Researcher: The target is prefoldin subunit beta from Methanocorpusculaceae: MTAPQQAAGIPPQIQQQLGMFQQIQQQLQQVSSQKMQYEMTLRETKRALEEIEAAADDSVIYSAIGSILIQKQKAAVKAELEEKVDSLELRIGSLDKQEKAMTTKAAQLQKQIQEAISGGVPAAQ

The starting design is a 76-residue minibinder: SKVIVIYQNQVTHVEMERRGDRLHLVARAKVGDRRYVMEGYRPISADPSPEEIARQVLEHVKLFVSLIWAIEAALQ

Predicted structure:
Amino acid sequence: MTAPQQAAGIPPQIQQQLGMFQQIQQQLQQVSSQKMQYEMTLRETKRALEEIEAAADDSVIYSAIGSILIQKQKAAVKAELEEKVDSLELRIGSLDKQEKAMTTKAAQLQKQIQEAISGGVPAAQ
Amino acid sequence: SKVIVIYQNQVTHVEMERRGDRLHLVARAKVGDRRYVMEGYRPISADPSPEEIARQVLEHVKLFVSLIWAIEAALQ
Repeated sequence: MTAPQQAAGIPPQIQQQLGMFQQIQQQLQQVSSQKMQYEMTLRETKRALEEIEAAADDSVIYSAIGSILIQKQKAAVKAELEEKVDSLELRIGSLDKQEKAMTTKAAQLQKQIQEAISGGVPAAQ
Repeated sequence: SKVIVIYQNQVTHVEMERRGDRLHLVARAKVGDRRYVMEGYRPISADPSPEEIARQVLEHVKLFVSLIWAIEAALQ
């Protein structure tokens, strides 16, 4: 995507800032999408953990991996699901911090660009 | 016999019973307040190995889970 075209008089620094803003927005969309995918997986994993915890201790449990069923003990499945929950929560927390930092940077850059366009920009800079 | 199969984060309860040259399968799962059931028969050899039985169970569960997700997607 090329930078938006404006009337004559837009300094190259403003054009560069528009490109940087677009790049941050693209990266933010990727981070937000990944965070949402992990959040969905987290909900599914917690639901599975609840059902496994409610299962009888003598239940025969298989985990499907690719084309293979692997028999596992209830305690082992519970531990694996708990570890997955912990891992997903850590990844979501990291992405949340990154998302917030990038949102702040995007808002600051947008404000700087708008002020420069609205209030005039120094020539030759 | 009854087993629990976890496939793609979906817990499925499977009841199975051999009926001659076929395996009778009833799969049950819950998503939120909705309950799903899929009954079917799958072919088996006269002296099926545990691997053959597992393959037939997994194929039934894969189809079941894919149908559940298609229905859930249509409801959103």

How does it sit?

Modeller: Every structure and effect on binding here is a computer prediction, not a measurement. The binder's first strand pairs with a target strand, through backbone hydrogen bonds from I4 and I6 to target V60, Y62 and A64. Binder V3, I4, I6 and Y7 add side-chain packing. In the following loop, N9 hydrogen-bonds to target K84, while V11 on the second strand meets target A48 and E51. From the binder's helix, L58 rests against target S67, I68 and L69.

Researcher: What does A54->E do in the binder's helix?

Modeller: It is predicted to be tolerated. Alanine only grazes target L69, whereas the longer glutamate lies against it, to no evident benefit. The starting design remains the current lead.

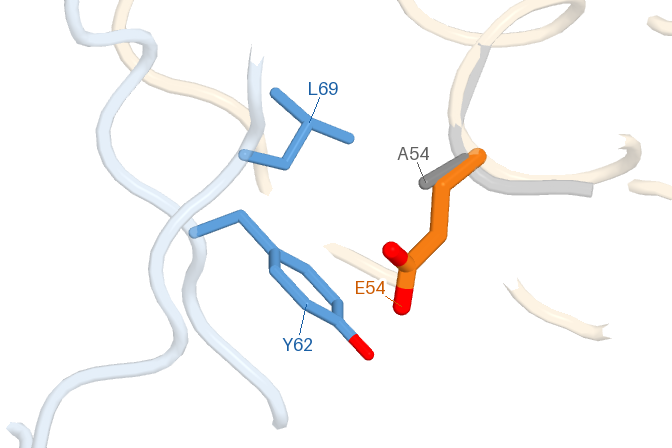
A54->E is shown near target Y62 and L69, with the old side chain gray, the new one orange and target residues blue. These views use one predicted model apiece and draw its polar contacts as dashes; only those that persist from model to model count as bonds in the text.

Researcher: And A54->G?

Modeller: The modelled interaction gets stronger, making this the current lead. Glycine has no side chain and, like alanine, hardly reaches target L69, so the contacts do not explain the gain.

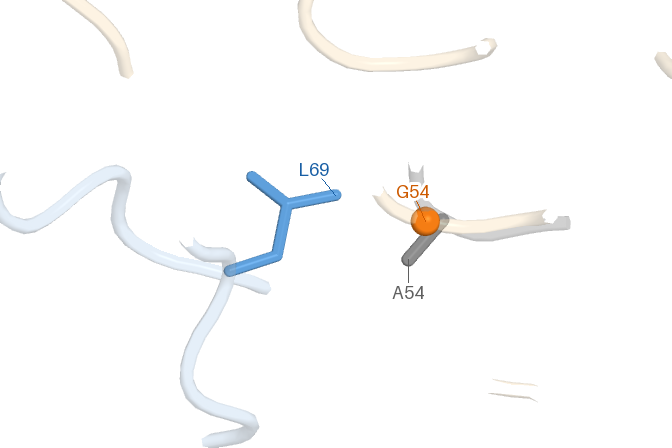
A54->G is shown beside target L69.

Researcher: With G54 kept, what about V3->F in the first strand?

Modeller: This is predicted to improve binding, and F3 is carried forward. Both residues lie against target V60 and Y62, but the broad phenyl ring may cover that hydrophobic patch more fully.

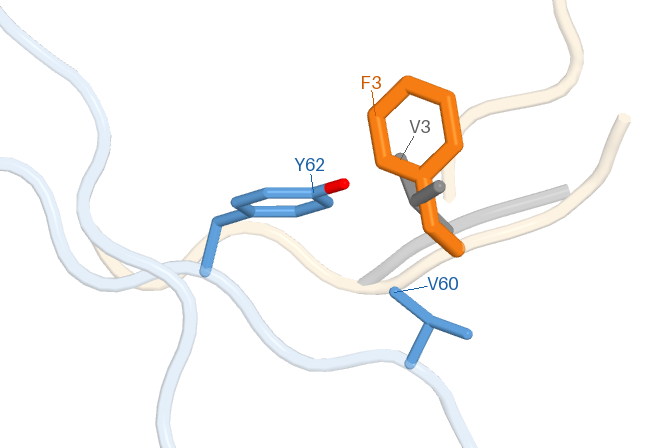
V3->F is shown with target V60 and Y62.

Researcher: How does I6->V fare, further along that strand?

Modeller: The predicted effect is neutral, so the current lead keeps I6. Valine, one carbon smaller, gives up packing against target I52 and I61 but retains the backbone bonds to Y62 and A64. That packing appears dispensable.

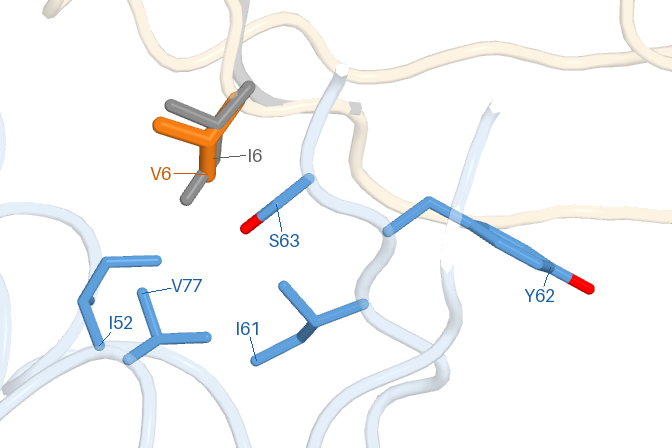
I6->V is shown among target I52, I61 and Y62.

Researcher: What about N9->Y in the loop, V11->N in the second strand and W69->Y in the helix?

Modeller: Together they are predicted to be severely damaging. In the current lead, N9 bonds to target K84, N9 and W69 touch target E44, and V11 sits against target A48, E51 and I52. The new design cannot be placed reliably on the target. Polar asparagine may suit valine's largely nonpolar site poorly, but no single substitution can be blamed.

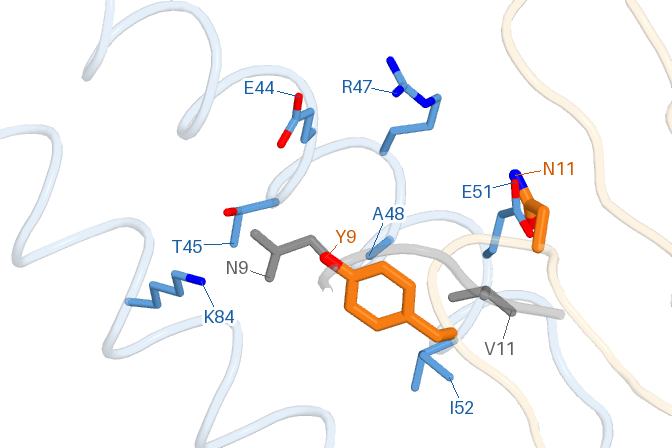
N9->Y and V11->N are laid onto the earlier pose near target E44, A48, E51, I52 and K84.

Researcher: Suppose the first strand takes F3->W, I6->R and Y7->V.

Modeller: The modelled interaction gets much weaker. W3 adds target L69 to its contacts, and R6 keeps its backbone bonds while trading target I52 and I61 for L81 and a salt bridge to E80. Binder K62 also gains a hydrogen bond to the backbone of target G66. However, V7 scarcely reaches target A64, where tyrosine packs, and binder V57 loses target L69. The new polar contacts seemingly cannot repay the lost packing.

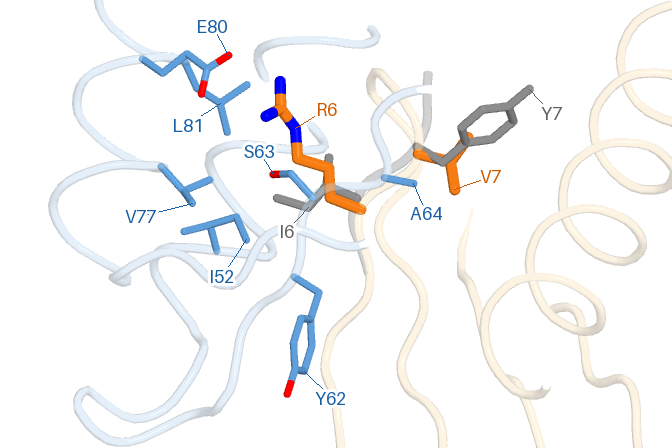
I6->R and Y7->V are shown with target I52, A64, E80 and L81.

Researcher: What does R18->Q do in the second strand?

Modeller: Affinity is expected to stay about the same. Neither side chain makes lasting contact with the target, and the current lead keeps arginine.

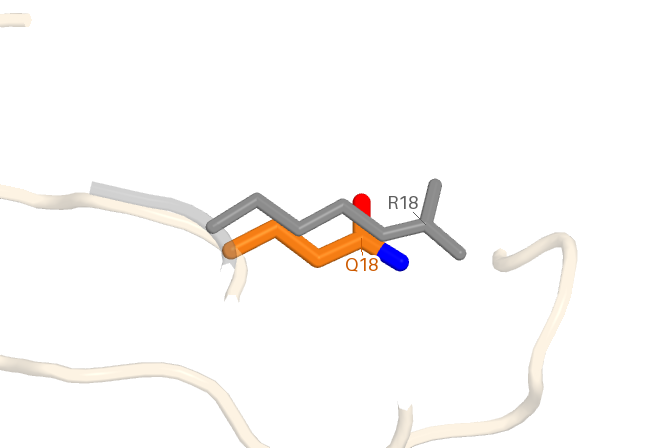
R18->Q is shown with no target residue close enough to draw.

Researcher: And I4->T in the first strand?

Modeller: It is expected to reduce affinity sharply. Threonine retains the backbone bonds to target V60 and Y62 and still touches I61, so the contacts alone do not explain it. Although branched like isoleucine, it is smaller and carries a hydroxyl, which may be costly to bury against target I61.

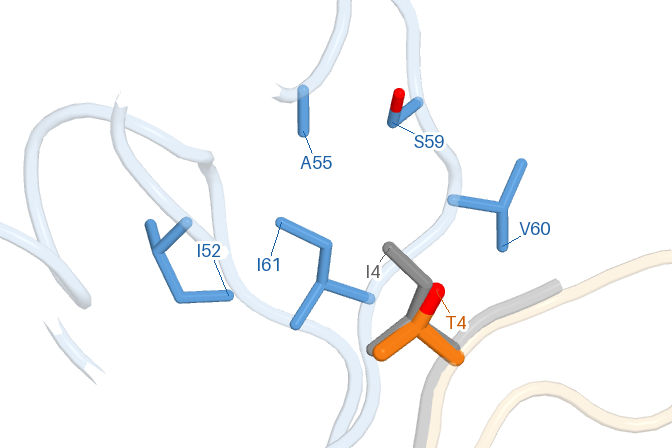
I4->T is shown among target I52, A55, V60 and I61.

Researcher: What about I4->H instead?

Modeller: The predicted effect is negative, though less severe. Histidine also preserves the backbone bonds and the contact with target I61. Both replacements are more polar than isoleucine, suggesting that this site prefers a hydrophobic side chain. I4 stays.

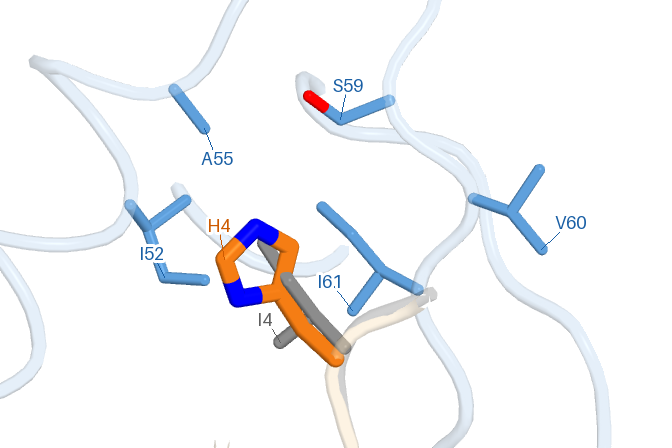
I4->H is shown among target I52, A55, V60 and I61.

Researcher: How does a design with I6->V, N9->S and W69->R compare?

Modeller: It is predicted to be advantageous and becomes the current lead. Serine keeps asparagine's contacts with target E44 and K84 and adds packing and a hydrogen bond to T45. Positively charged arginine forms a salt bridge with target E44, which tryptophan simply leans on. V6 again sheds packing but keeps its backbone bonds. Since I6->V alone is neutral, the gain probably involves S9, R69 or both.

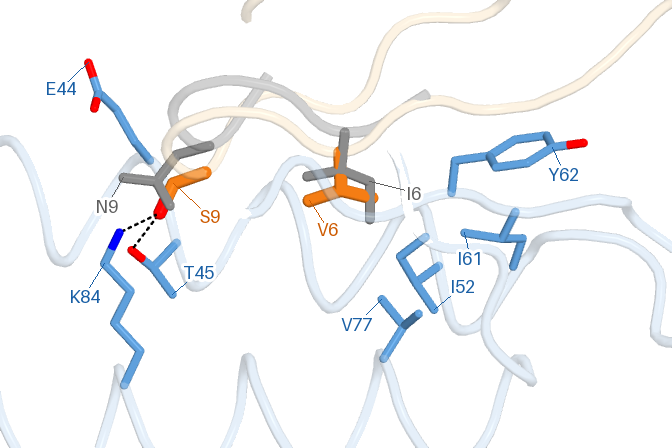
I6->V and N9->S are shown with target E44, T45, I61, Y62 and K84.

Researcher: From there, what follows from V6->L, Y7->N and V11->L?

Modeller: They are predicted to impair binding greatly. In the current lead, V6 pairs with the target strand, Y7 covers target A64 and V11 meets the target helix. With the substitutions, no dependable binding arrangement emerges. Leucine's different branching or the loss of the aromatic ring could matter, but their effects cannot be separated.

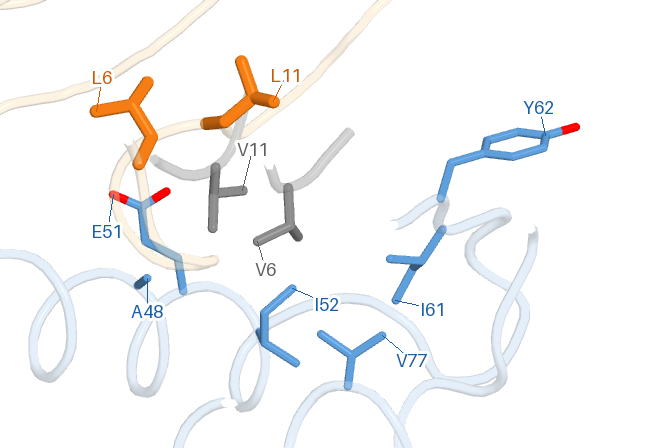
V6->L and V11->L are laid onto the earlier pose near target A48, E51, I52, I61 and Y62.

Researcher: And I4->M, V11->F and R69->Q?

Modeller: The predicted effect is strongly negative. Methionine keeps isoleucine's contacts and adds target A55. Phenylalanine retains target E51 and I52 but exchanges A48 for V77, and uncharged glutamine loses the salt bridge to target E44. That loss or the bulk at binder position 11 may contribute, though neither is isolated.

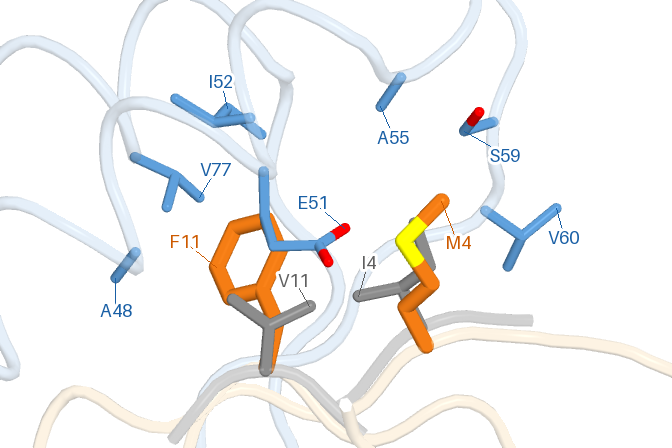
I4->M and V11->F are shown with target A48, E51, I52, A55 and V77.

Researcher: What happens with L58->Q in the helix?

Modeller: The modelled interaction gets weaker. Leucine lies against target A64, S67, I68 and L69. Glutamine loses the I68 packing and hydrogen-bonds to the backbone of target G66 and I68, while binder V5 loses contact with target L69. The new bonds may not offset the cost of taking an amide out of water.

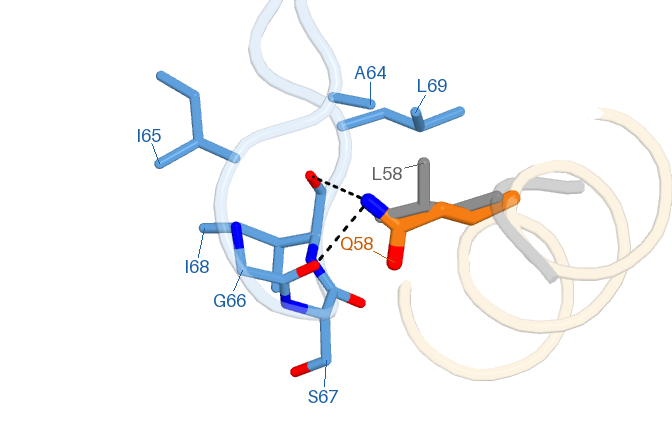
L58->Q is shown with target A64, G66, S67, I68 and L69.

Researcher: What about V5->F in the first strand, with Q8->N and S9->Y in the loop?

Modeller: This design is expected to reduce affinity substantially. F5 reaches target Y62 and S63 as well as L69, and N8 loses glutamine's faint contacts. Y9 keeps the bond to target K84 and reaches T41, but loses E44 and the bond to T45. Elsewhere, binder V6 loses its backbone bond to target A64, Y7 leaves that same residue, and L58 leaves target I68. The added bulk may pry the paired strands partly apart.

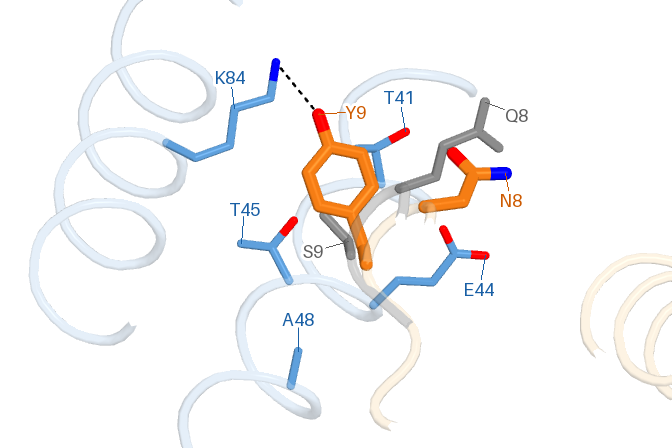
S9->Y and Q8->N are shown near target T41, E44, T45 and K84.

Researcher: How does K2->L fare at the start of the first strand?

Modeller: It is predicted to be tolerated but is not carried forward. Lysine only brushes target V60 and leucine makes no consistent contact, so little seems to be at stake.

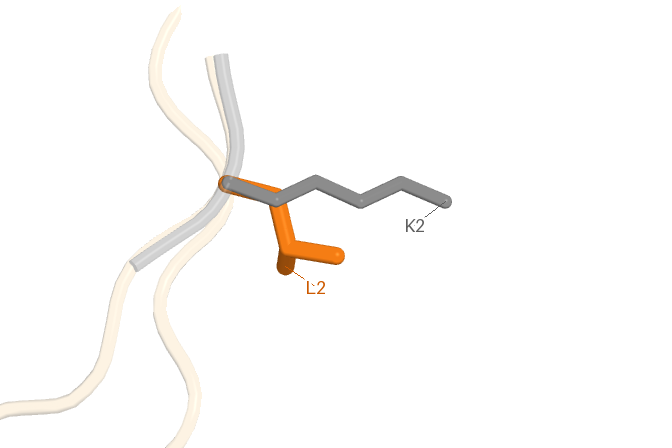
K2->L is shown with no target residue near enough to draw.

Researcher: And S9->A, V11->I and L58->K together?

Modeller: They are predicted to be highly damaging, and the design's position on the target becomes uncertain. Alanine lacks the hydroxyl of serine, which bonds to target T45 and K84. Isoleucine adds bulk beside target A48 and I52, and lysine brings a charge where leucine meets target I68 and L69. Any of these could contribute.

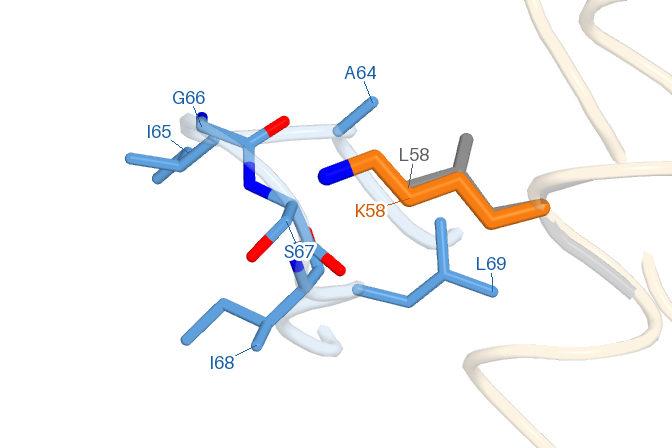
L58->K is laid onto the earlier pose near target A64, S67, I68 and L69.

Researcher: What does K2->F do?

Modeller: The modelled interaction is essentially unchanged. Like lysine, the ring merely skims target V60, which fits a position at the fringe of the interface. K2 stays.

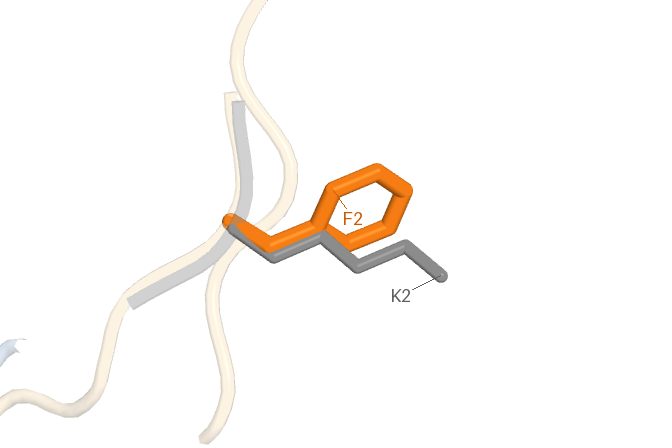
K2->F is shown without any nearby target residue.

Researcher: What about L58->Y in the helix?

Modeller: The predicted effect is neutral, and the current lead keeps leucine. Tyrosine retains target A64, S67 and L69 but loses I68. Glutamine loses that packing too and fares worse, so a sizeable nonpolar surface may matter more than this particular contact.

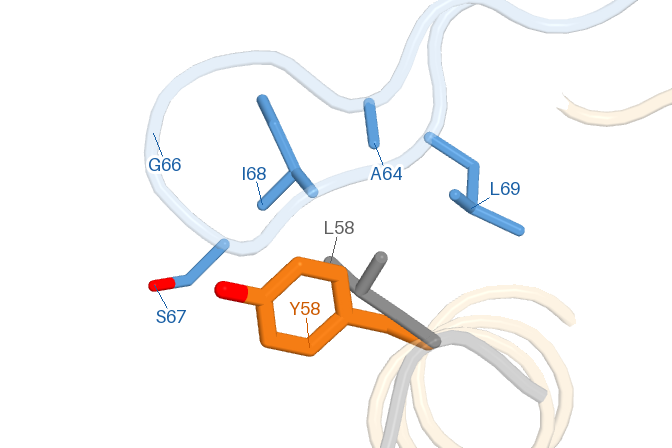
L58->Y is shown with target A64, S67, I68 and L69.

Researcher: And Q76->T at the binder's C-terminus?

Modeller: No real change in affinity is expected. Neither residue engages the target steadily, and Q76 is kept.

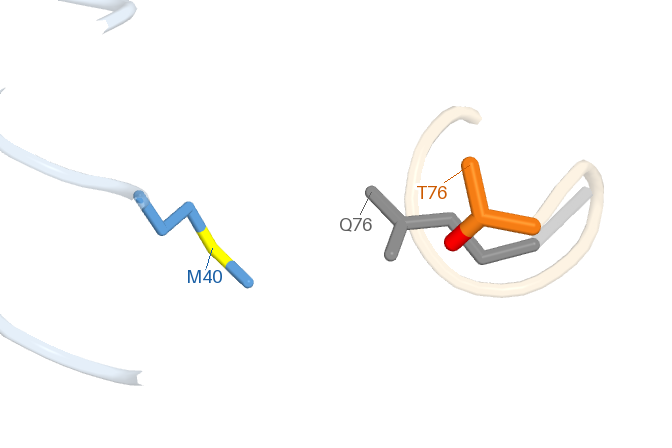
Q76->T is shown with target M40.

Researcher: Which design is best overall?

Modeller: The one carrying V3->F, I6->V, N9->S, A54->G and W69->R. It is predicted to bind far better than the start, with a confidently modelled interface.

Its sequence is: SKFIVVYQSQVTHVEMERRGDRLHLVARAKVGDRRYVMEGYRPISADPSPEEIGRQVLEHVKLFVSLIRAIEAALQ

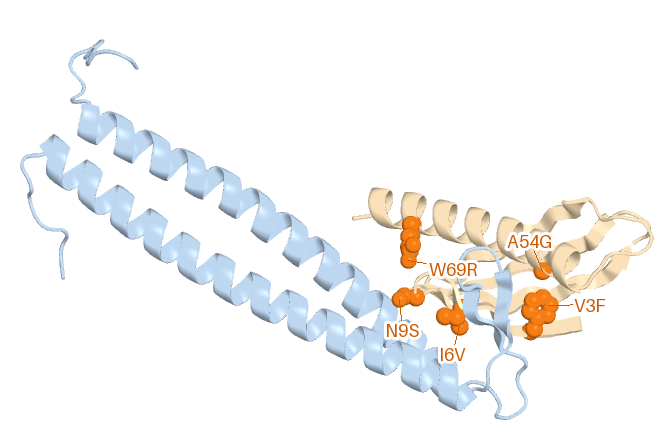
The whole final complex is shown with the target pale blue, the binder pale orange and side chains that differ from the start as orange spheres.

Researcher: So what does this target want from a binder?

Modeller: The predictions favor a strand whose positions 4 and 6 pair with the backbone of target V60, Y62 and A64, surrounded by hydrophobic packing. On the binder, that means phenylalanine at 3, isoleucine at 4, valine or isoleucine at 6, and leucine or tyrosine at 58. The best design also keeps Y7 against target A64, V11 against the target helix, and V5 and V57 against target L69. Glycine is favored at binder position 54, for unclear reasons.

Near target E44, T45 and K84, the predictions favor polar partners, with serine at binder position 9 and arginine at 69 supported only in combination. Binder positions 2, 18 and 76 appear indifferent to the substitutions tried.

They disfavor polar residues at binder position 4 and glutamine at 58. Every combination that replaces Y7 or V11, or puts tyrosine at 9, also fares badly, although the individual causes remain unresolved. Extra contacts are not expected to help when they come at the expense of strand pairing or the packing around it.